# Antibody Fv substitutions against a DUF6948 domain-containing protein

Target, a DUF6948 domain-containing protein from Pseudomonadota: MVGSKVIVRTYSAGVWFGTLYAKDGEEVILQSARRMWRWWAAESISLSAVAIHGIRCDKSEICEEVGKVWMKAIEIIPCAPASVNSIEGAENAKAK

Starting Fv, numbered sequentially along each chain: VH: EVQLVESGGGLVQPGGSLRLSCAASGYTSRPSFINWVRQAPGKGLEWMGWILLANGDTIYADSVKGRFTFSLDTSKSTAYLQMNSLRAEDTAVYYCARNLLIDAFDYWGQGTLVTVSS VL: DIQMTQSPSSLSASVGDRVTITCKASQNVYNNLAWYQQKPGKAPKALIYSASSLQSGVPYRFSGSGSGTDFTLTISSLQPEDFATYYCQQNYDTPYTFGQGTKVEIK

Predicted complex (target, then binder):
């Protein structure tokens, strides 16, 4: 799982997509990470479906990439290639 | 306060082995890495890899992969660097250095000299 | 691997001078860039982390700037204790790599 593209849900710091760089219990460090401010599954309605099928870019808000970020994870979901391509292809969300 | 103390350096012949120690105190429960960094006489700094204190996961630089092994003894708060098949170009001062989470290497030991010479 | 190139390799300066050292990464390292000071016979000491954040206990005359591939360390008014070798380091991706160093000497 370390080295894989993952989606991480946190209790209070949102949902993130990135490469799992390191993990120590609940604490994770993600690399090349993007916060998913709003995520709309390409198929179905769950975060696990996002990990399988990706997002609807026209309805999702994916933030600008950061090099590394640490957080406390409540779930970590490995992403299928279709999901990785979908999320990486999303434009940066803009301030409103 | 975190302190790191290296030991175990000395003179060794080519092809030989040596084990370095990095005794540590003041660790936190957050992700902490012990990095091994070496500096050949009059040269710059070369990162050799890290070991994650929580679980012993390791990453090695290509220059030392296969010849050097990092390990931990958590009961002694000590990281080890086992060096095998030593070569003249391994002559350097060897440092251990800590980084917490994604931070810079904020604590370094004093260094220990390894000389590989016949 | 990410190559870090420092410039200049050495410089001479007087106490009170403004000193600027640059560091260029071969790839985007975002803000994952640190600066270290090393005096002869001593271990390196961290000055700057995350490109621009000052390490605790480091004098305010030191500052870091830049992101991505181009980074700068500035000493606003050089002091006698600042004559040393300075290294940048990327800590974005392994292998972590250092620049070749910049020696700052008294004029």
């Amino acid at each position: 799982m370390v080295g894989s593209k993952v989606i991480v849900r946190t209790y209070s710091a949102g949902v993130w997509f990135g490469t799992l760089y390191a993990k120590d219990g609940e604490e994770v460090i993600l690399q090349s990470a993007r916060r998913m401010w709003r995520w709309w599954a390409a198929e179905s309605i769950s975060l696990s479906a996002v990990a399988i099928h990706g997002i609807r870019c026209d309805k999702s808000e994916i933030c600008e990439e950061v090099g590394k970020v640490w957080m406390k994870a409540i779930e970590i979901i490995p992403c299928a290639p279709a999901s990785v391509n979908s999320i990486e292809g999303a434009e940066n969300a803009k301030a409103k | 306060e975190v302190q790191l103390v290296e030991s175990g350096g000395g003179l060794v012949q080519p092809g030989g082995s040596l084990r370095l120690s990095c005794a540590a105190s003041g660790y936190t429960s957050r992700p902490s890495f012990i990095n091994w960094v070496r500096q050949a006489p009059g040269k710059g700094l070369e990162w050799m890899g890290w070991i994650l204190l929580a679980n012993g996961d390791t990453i090695y630089a290509d220059s030392v992969k296969g010849r050097f092994t990092f390990s931990l003894d958590t009961s002694k708060s000590t990281a080890y660097l086992q060096m095998n098949s030593l070569r003249a170009e391994d002559t350097a001062v060897y440092y251990c250095a800590r980084n917490l989470l994604i931070d810079a290497f904020d604590y370094w030991g004093q260094g220990t000299l390894v000389t590989v010479s016949s | 691997d990410i190559q870090m190139t420092q410039s200049p390799s050495s410089l001479s300066a007087s106490v009170g001078d403004r000193v600027t050292i640059t560091c260029k990464a071969s790839q985007n390292v975002y803000n994952n860039l640190a600066w270290y000071q090393q005096k002869p016979g001593k271990a390196p000491k961290a000055l700057i982390y995350s490109a621009s954040s000052l390490q605790s206990g480091v004098p305010y005359r030191f500052s870091g700037s830049g992101s991505g591939t181009d980074f700068t360390l500035t000493i606003s008014s050089l002091q006698p204790e600042d004559f040393a070798t300075y290294y940048c380091q990327q800590n974005y991706d392994t292998p972590y790599t250092f620049g070749q160093g910049t020696k700052v000497e008294i004029k």

All structures and binding outcomes here are computed predictions, with no measured affinities behind them.

## Round 1: H:Ile102→Asp

With H:Ile102→Asp in CDR-H3, the Fv was predicted to bind more weakly (H: and L: mark its heavy and light chains; target residues have no prefix). The isoleucine had rested against Ile29, Lys68 and Trp70, whereas the aspartate could not be placed reliably. A short, charged side chain probably suited this largely nonpolar patch poorly. The starting Fv remained the template, the best design so far.

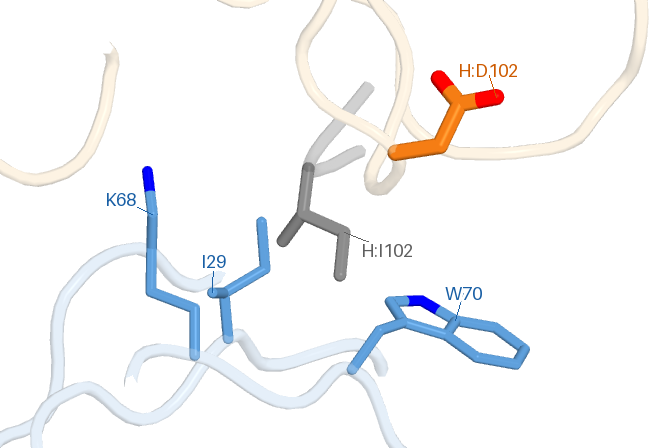
H:Ile102→Asp, with the old side chain in gray, the new one in orange, and target residues Ile29, Lys68 and Trp70 in blue. Each close-up shows one of several predicted models, with close polar atoms joined by dashes; a bond that most other predictions lack is treated as absent in the text.

## Round 2: H:Leu53→Pro/H:Ala54→Gly

The CDR-H2 pair H:Leu53→Pro/H:Ala54→Gly was predicted to bind more tightly and entered the template. Neither residue at H:53 held a steady target contact, and H:Gly54 only grazed Asp24, where the alanine had packed. However, neighboring H:Asn55 gained a hydrogen bond to the Lys23 backbone. Proline restricts a backbone and glycine frees it, so the loop may have settled differently, though neither substitution could be credited alone.

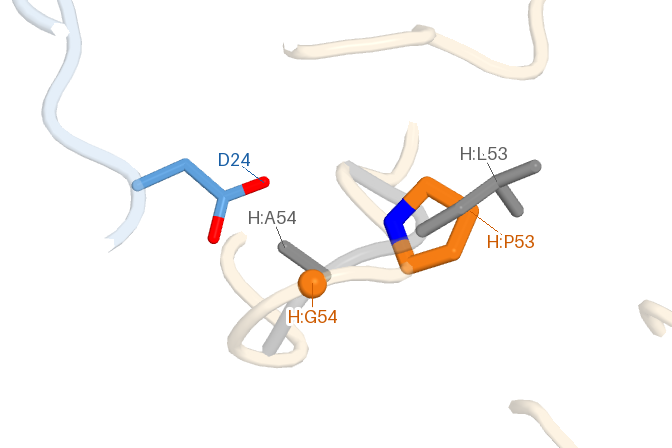
H:Leu53→Pro/H:Ala54→Gly, shown with target Asp24.

## Round 3: H:Pro31→Ile

Tighter binding was predicted for H:Pro31→Ile in CDR-H1, and it was carried forward. The isoleucine kept proline's contacts with Asp24 and Glu27, reached Ala22 and Ile29, and added a backbone hydrogen bond to Glu27. H:Arg30 also regained a salt bridge to Glu27 seen in the starting Fv. Longer nonpolar reach and a backbone NH, which proline lacks, may both have helped.

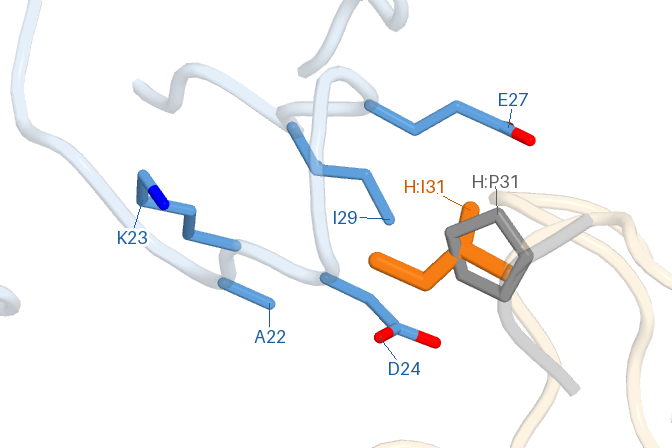
H:Pro31→Ile among target Ala22, Lys23, Asp24, Glu27 and Ile29.

## Round 4: H:Phe33→Ile

The CDR-H1 variant H:Phe33→Ile was predicted to bind far more weakly and was dropped. The phenylalanine had lain against Ala22 and Ile29, but the isoleucine's position was uncertain. Since both are hydrophobic, the size and flat shape of the ring probably mattered.

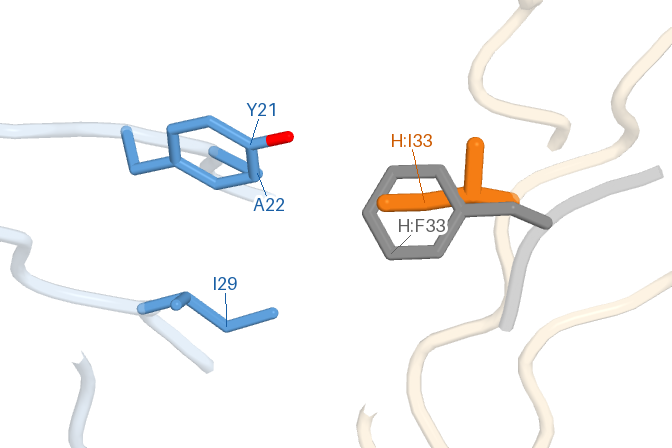
H:Phe33→Ile beside target Tyr21, Ala22 and Ile29.

## Round 5: H:Gly54→Asp

H:Gly54→Asp in CDR-H2 weakened predicted binding, so the template kept glycine. Where glycine had only brushed Asp24, the aspartate pressed against it and brought negative charges together. Repulsion likely outweighed the added packing.

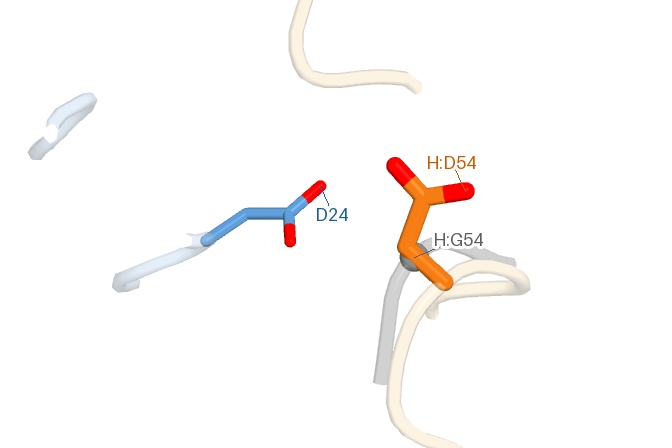
H:Gly54→Asp next to target Asp24.

## Round 6: H:Ile102→Met

Predicted binding was about the same with H:Ile102→Met, which was not adopted. Methionine stayed against Lys68 and Trp70 and traded Ile29 for Val69, while the H:Arg30 salt bridge to Glu27 lapsed. Taken with round 1, this suggested that the position needed nonpolar bulk more than an exact shape.

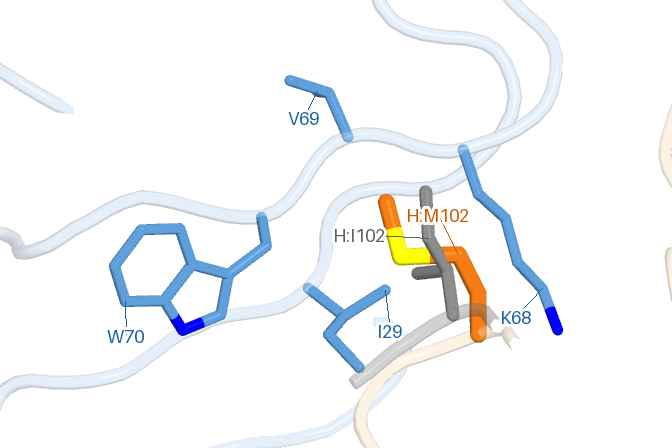
H:Ile102→Met with target Ile29, Lys68, Val69 and Trp70.

## Round 7: L:Asn91→Asp

L:Asn91→Asp in CDR-L3 made little difference to predicted binding, and the template stood. Either residue hydrogen-bonded to Lys68 through the backbone, which may explain why the side chain mattered little. The new charge formed no salt bridge, and L:Tyr92 lost its backbone bond to Lys68.

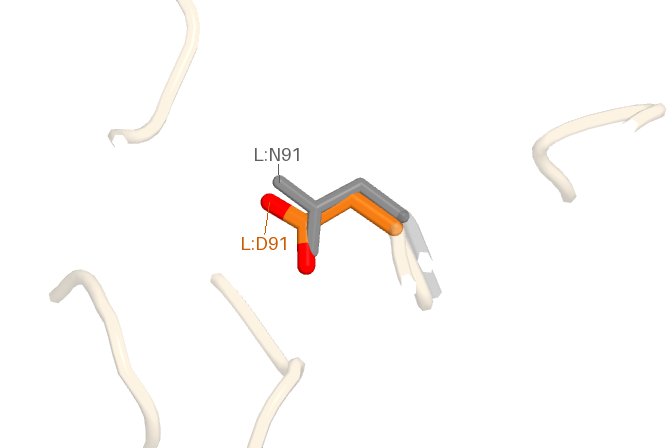
L:Asn91→Asp, with no target residue near enough to be drawn.

## Round 8: L:Tyr30→Asn

An Fv carrying L:Tyr30→Asn in CDR-L1 was predicted to bind far more weakly and was set aside. The tyrosine had stretched along the target loop of Glu65, Val66 and Gly67, hydrogen-bonding to Glu65. No dependable placement emerged for asparagine, which can form hydrogen bonds but was presumably too small to cover that surface.

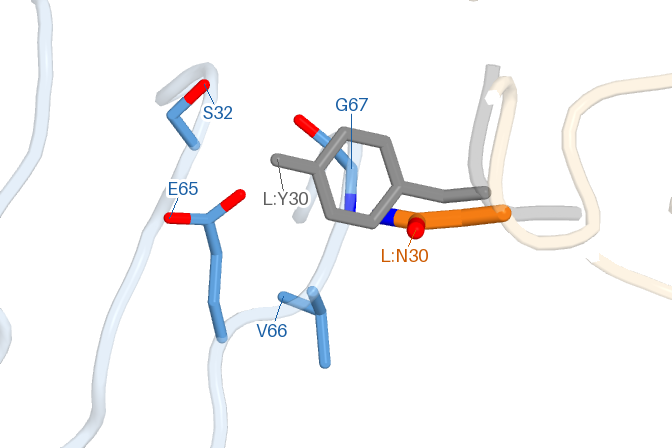
L:Tyr30→Asn near target Ser32, Glu65, Val66 and Gly67.

## Round 9: H:Asn55→Ser

The CDR-H2 substitution H:Asn55→Ser left predicted binding essentially unchanged and was not kept. Serine gave up the hydrogen bond to the Lys23 backbone and only skimmed Lys23 and Asp24. That bond therefore seemed dispensable, and unlikely to explain round 2 by itself.

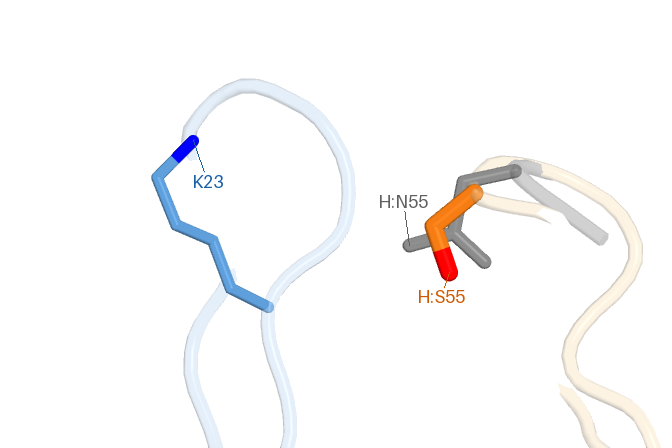
H:Asn55→Ser beside target Lys23.

## Round 10: H:Leu101→Phe/L:Tyr96→Val

Spanning CDR-H3 and CDR-L3, H:Leu101→Phe/L:Tyr96→Val was predicted to bind about as tightly as the template, which was retained. Phenylalanine leaned on Trp70 as leucine had. Valine made no lasting contact, giving up the tyrosine's hydrogen bonds to Tyr21 and Lys68. H:Trp50 also lost its hydrogen bond and packing with Tyr21, and H:Ile102 left Trp70. The contacts did not explain why these losses cost so little, and one substitution may have offset the other.

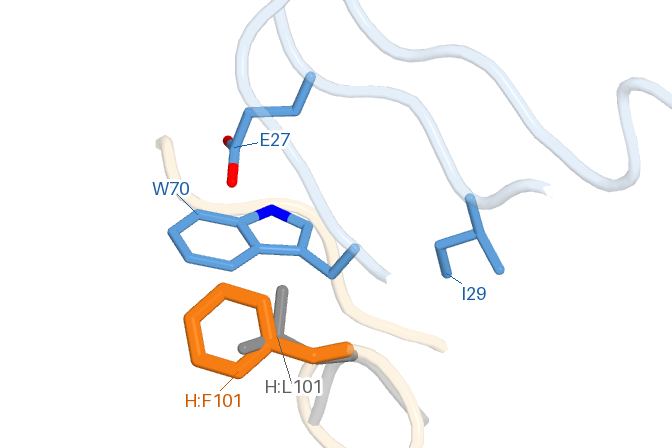
H:Leu101→Phe with target Glu27, Ile29 and Trp70.

## Round 11: L:Tyr30→Asp

Far weaker binding was predicted for L:Tyr30→Asp, and tyrosine stayed. Aspartate hydrogen-bonded to the Gly67 backbone but lost the packing along the loop and the bond to Glu65. L:Tyr92 also lost its packing against Gln31, its hydrogen bond to Ser32 and its backbone bond to Lys68. The L:Tyr30 ring may thus have supported CDR-L3 as well as covering the target loop.

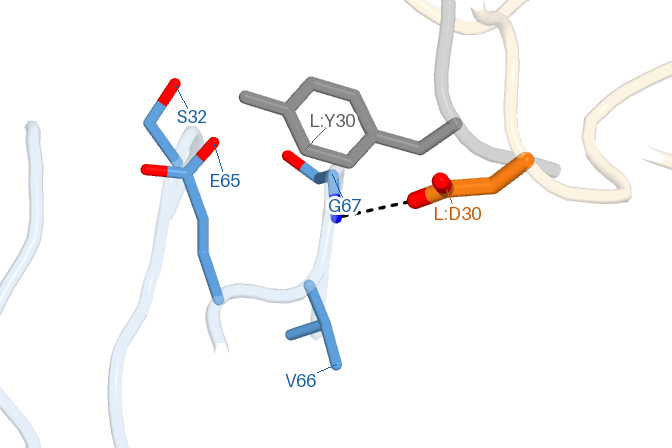
L:Tyr30→Asp alongside target Ser32, Glu65, Val66 and Gly67.

## Round 12: L:Tyr96→Trp

With L:Tyr96→Trp in CDR-L3, the Fv was predicted to bind far more weakly, leaving the template unchanged. Tryptophan hydrogen-bonded to Tyr21 and packed against it, but the bond to Lys68 disappeared, as did the contacts of H:Trp50 with Tyr21. Round 10 had tolerated similar losses, so crowding by the larger ring may have contributed.

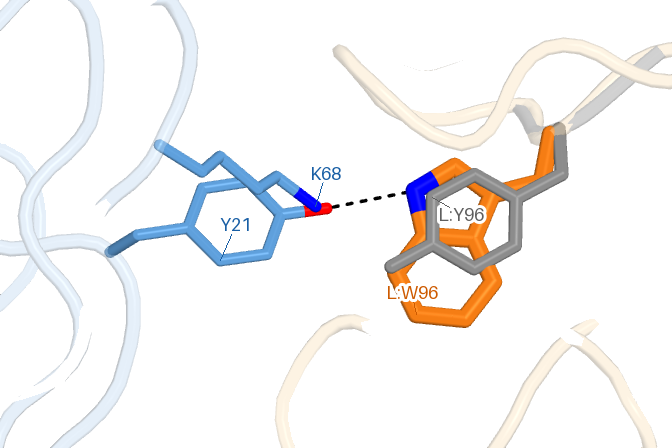
L:Tyr96→Trp with target Tyr21 and Lys68.

## Round 13: L:Tyr96→Lys

The L:Tyr96→Lys variant was predicted to bind more weakly and was discarded. In place of hydrogen bonds to Tyr21 and Lys68, it put a positive charge near Lys68, which probably repelled it. H:Trp50 also lost its hydrogen bond to Tyr21, and H:Arg30 parted from Glu27 and Trp70.

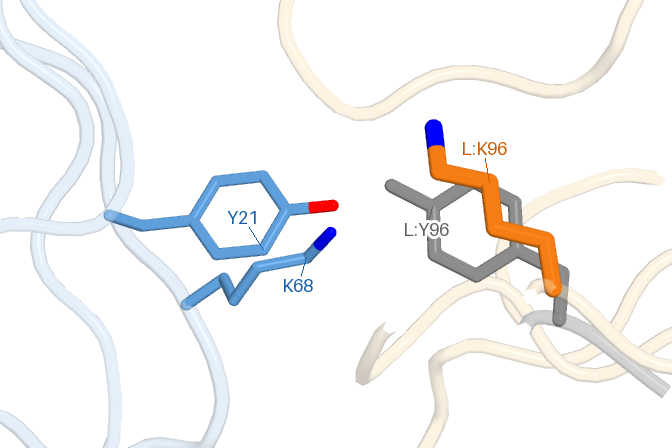
L:Tyr96→Lys near target Tyr21 and Lys68.

## Round 14: H:Asn99→Glu

H:Asn99→Glu in CDR-H3 tightened predicted binding and joined the template. Asparagine had made no consistent target contact, and glutamate only just reached Lys68. Meanwhile, H:Arg30 lost its salt bridge to Glu27, H:Ile102 its packing against Trp70, and L:Tyr92 its backbone bond to Lys68. Attraction to the lysine's positive charge was a plausible cause, but the contacts alone did not account for the gain.

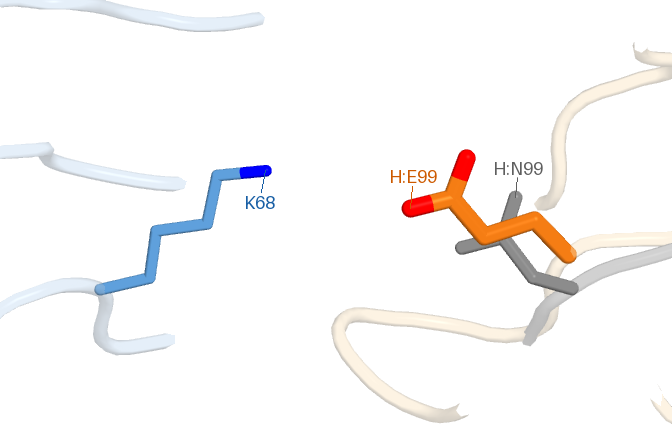
H:Asn99→Glu, shown with target Lys68.

## Round 15: L:Tyr30→Asn

Repeated on the updated template, L:Tyr30→Asn was again predicted to bind far more weakly and was not kept. Tyrosine had still covered Glu65 through Gly67, while asparagine could not be positioned with confidence. H:Glu99 apparently did not make up for the missing ring.

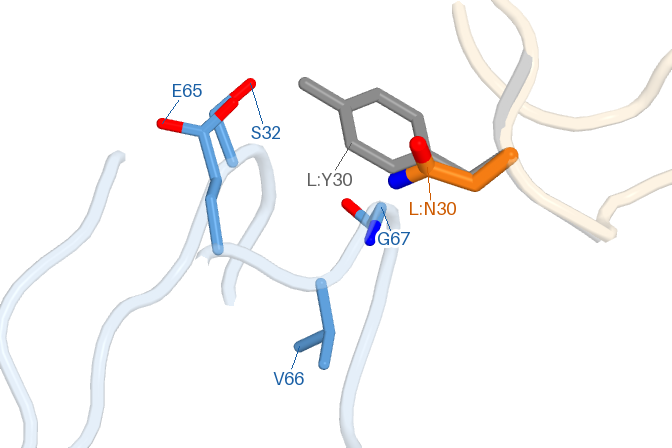
L:Tyr30→Asn laid onto the earlier design's pose, with target Ser32, Glu65, Val66 and Gly67.

## Round 16: L:Thr94→Leu

Predicted binding held roughly level with L:Thr94→Leu in CDR-L3, so threonine remained. Both side chains sat against Tyr21. H:Phe33 and L:Tyr96 gained packing with Tyr21, and H:Ile31 with Ala22, yet these additions brought no clear benefit.

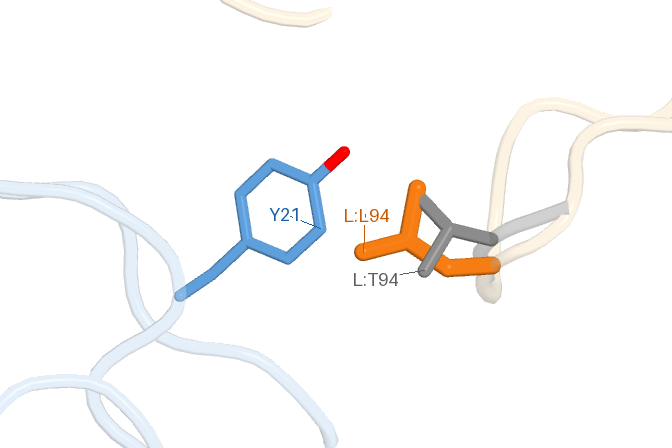
L:Thr94→Leu beside target Tyr21.

## Round 17: H:Ile31→Val/L:Tyr30→Asn

The combination H:Ile31→Val/L:Tyr30→Asn, in CDR-H1 and CDR-L1, was predicted to bind far more weakly and was dropped. The isoleucine had touched Asp24, Glu27 and Ile29, and the tyrosine the Glu65 loop, but neither replacement had a trustworthy placement. Because L:Tyr30→Asn alone had caused a large decline, valine's effect remained unknown.

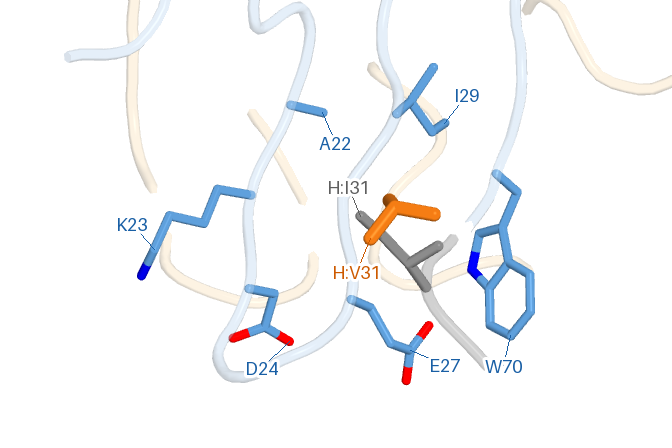
H:Ile31→Val among target Ala22, Lys23, Asp24, Glu27, Ile29 and Trp70.

## Round 18: H:Ile31→Arg

Weaker binding was predicted for H:Ile31→Arg, and the template kept isoleucine. Arginine packed against Glu27 without forming a salt bridge, and it lost the backbone hydrogen bond there along with the Asp24 and Ile29 contacts. H:Arg30 also came away from Trp70. Despite the nearby acids, this spot appeared to prefer a branched nonpolar side chain.

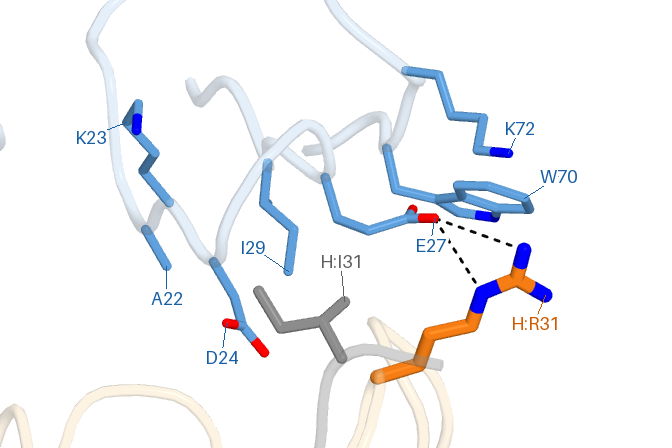
H:Ile31→Arg with target residues including Asp24, Glu27, Ile29, Trp70 and Lys72.

## Combined substitutions: H:Pro31→Ile/H:Leu53→Pro/H:Ala54→Gly/H:Asn99→Glu

The template from round 14 was the best design overall. It was predicted to bind far more tightly than the starting Fv, with moderate confidence in its modelled interface.

Final Fv: VH: EVQLVESGGGLVQPGGSLRLSCAASGYTSRISFINWVRQAPGKGLEWMGWILPGNGDTIYADSVKGRFTFSLDTSKSTAYLQMNSLRAEDTAVYYCARELLIDAFDYWGQGTLVTVSS VL: DIQMTQSPSSLSASVGDRVTITCKASQNVYNNLAWYQQKPGKAPKALIYSASSLQSGVPYRFSGSGSGTDFTLTISSLQPEDFATYYCQQNYDTPYTFGQGTKVEIK

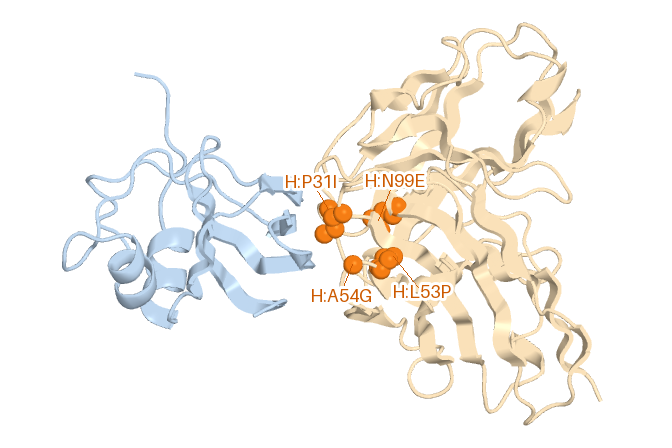
The whole final complex, with the target in pale blue, the Fv in pale orange, and side chains that differ from the start as orange spheres.

## What the predictions favored

The predictions most clearly favored aromatic rings at L:Tyr30, along Glu65 to Gly67, and at H:Phe33, over Ala22 and Ile29. They also favored nonpolar side chains around Ile29 and Trp70: isoleucine at H:31, and isoleucine or methionine at H:102. Glutamate suited H:99 near Lys68, and H:Pro53 and H:Gly54 helped as a pair.

Near Tyr21 and Lys68, tyrosine fared better at L:96 than tryptophan or lysine, although valine was tolerated alongside H:Phe101. H:Trp50 on Tyr21, H:Arg30 and H:Leu101 on Trp70, and L:Tyr92 and L:Asp93 on Gln31 also lined the interface, but none was varied alone. H:55, L:91 and L:94 accepted the replacements tried.

The predictions argued against shrinking L:Tyr30 or H:Phe33, enlarging L:Tyr96, putting charged side chains at H:31 or H:102, and setting like charges beside the target's Asp24 or Lys68.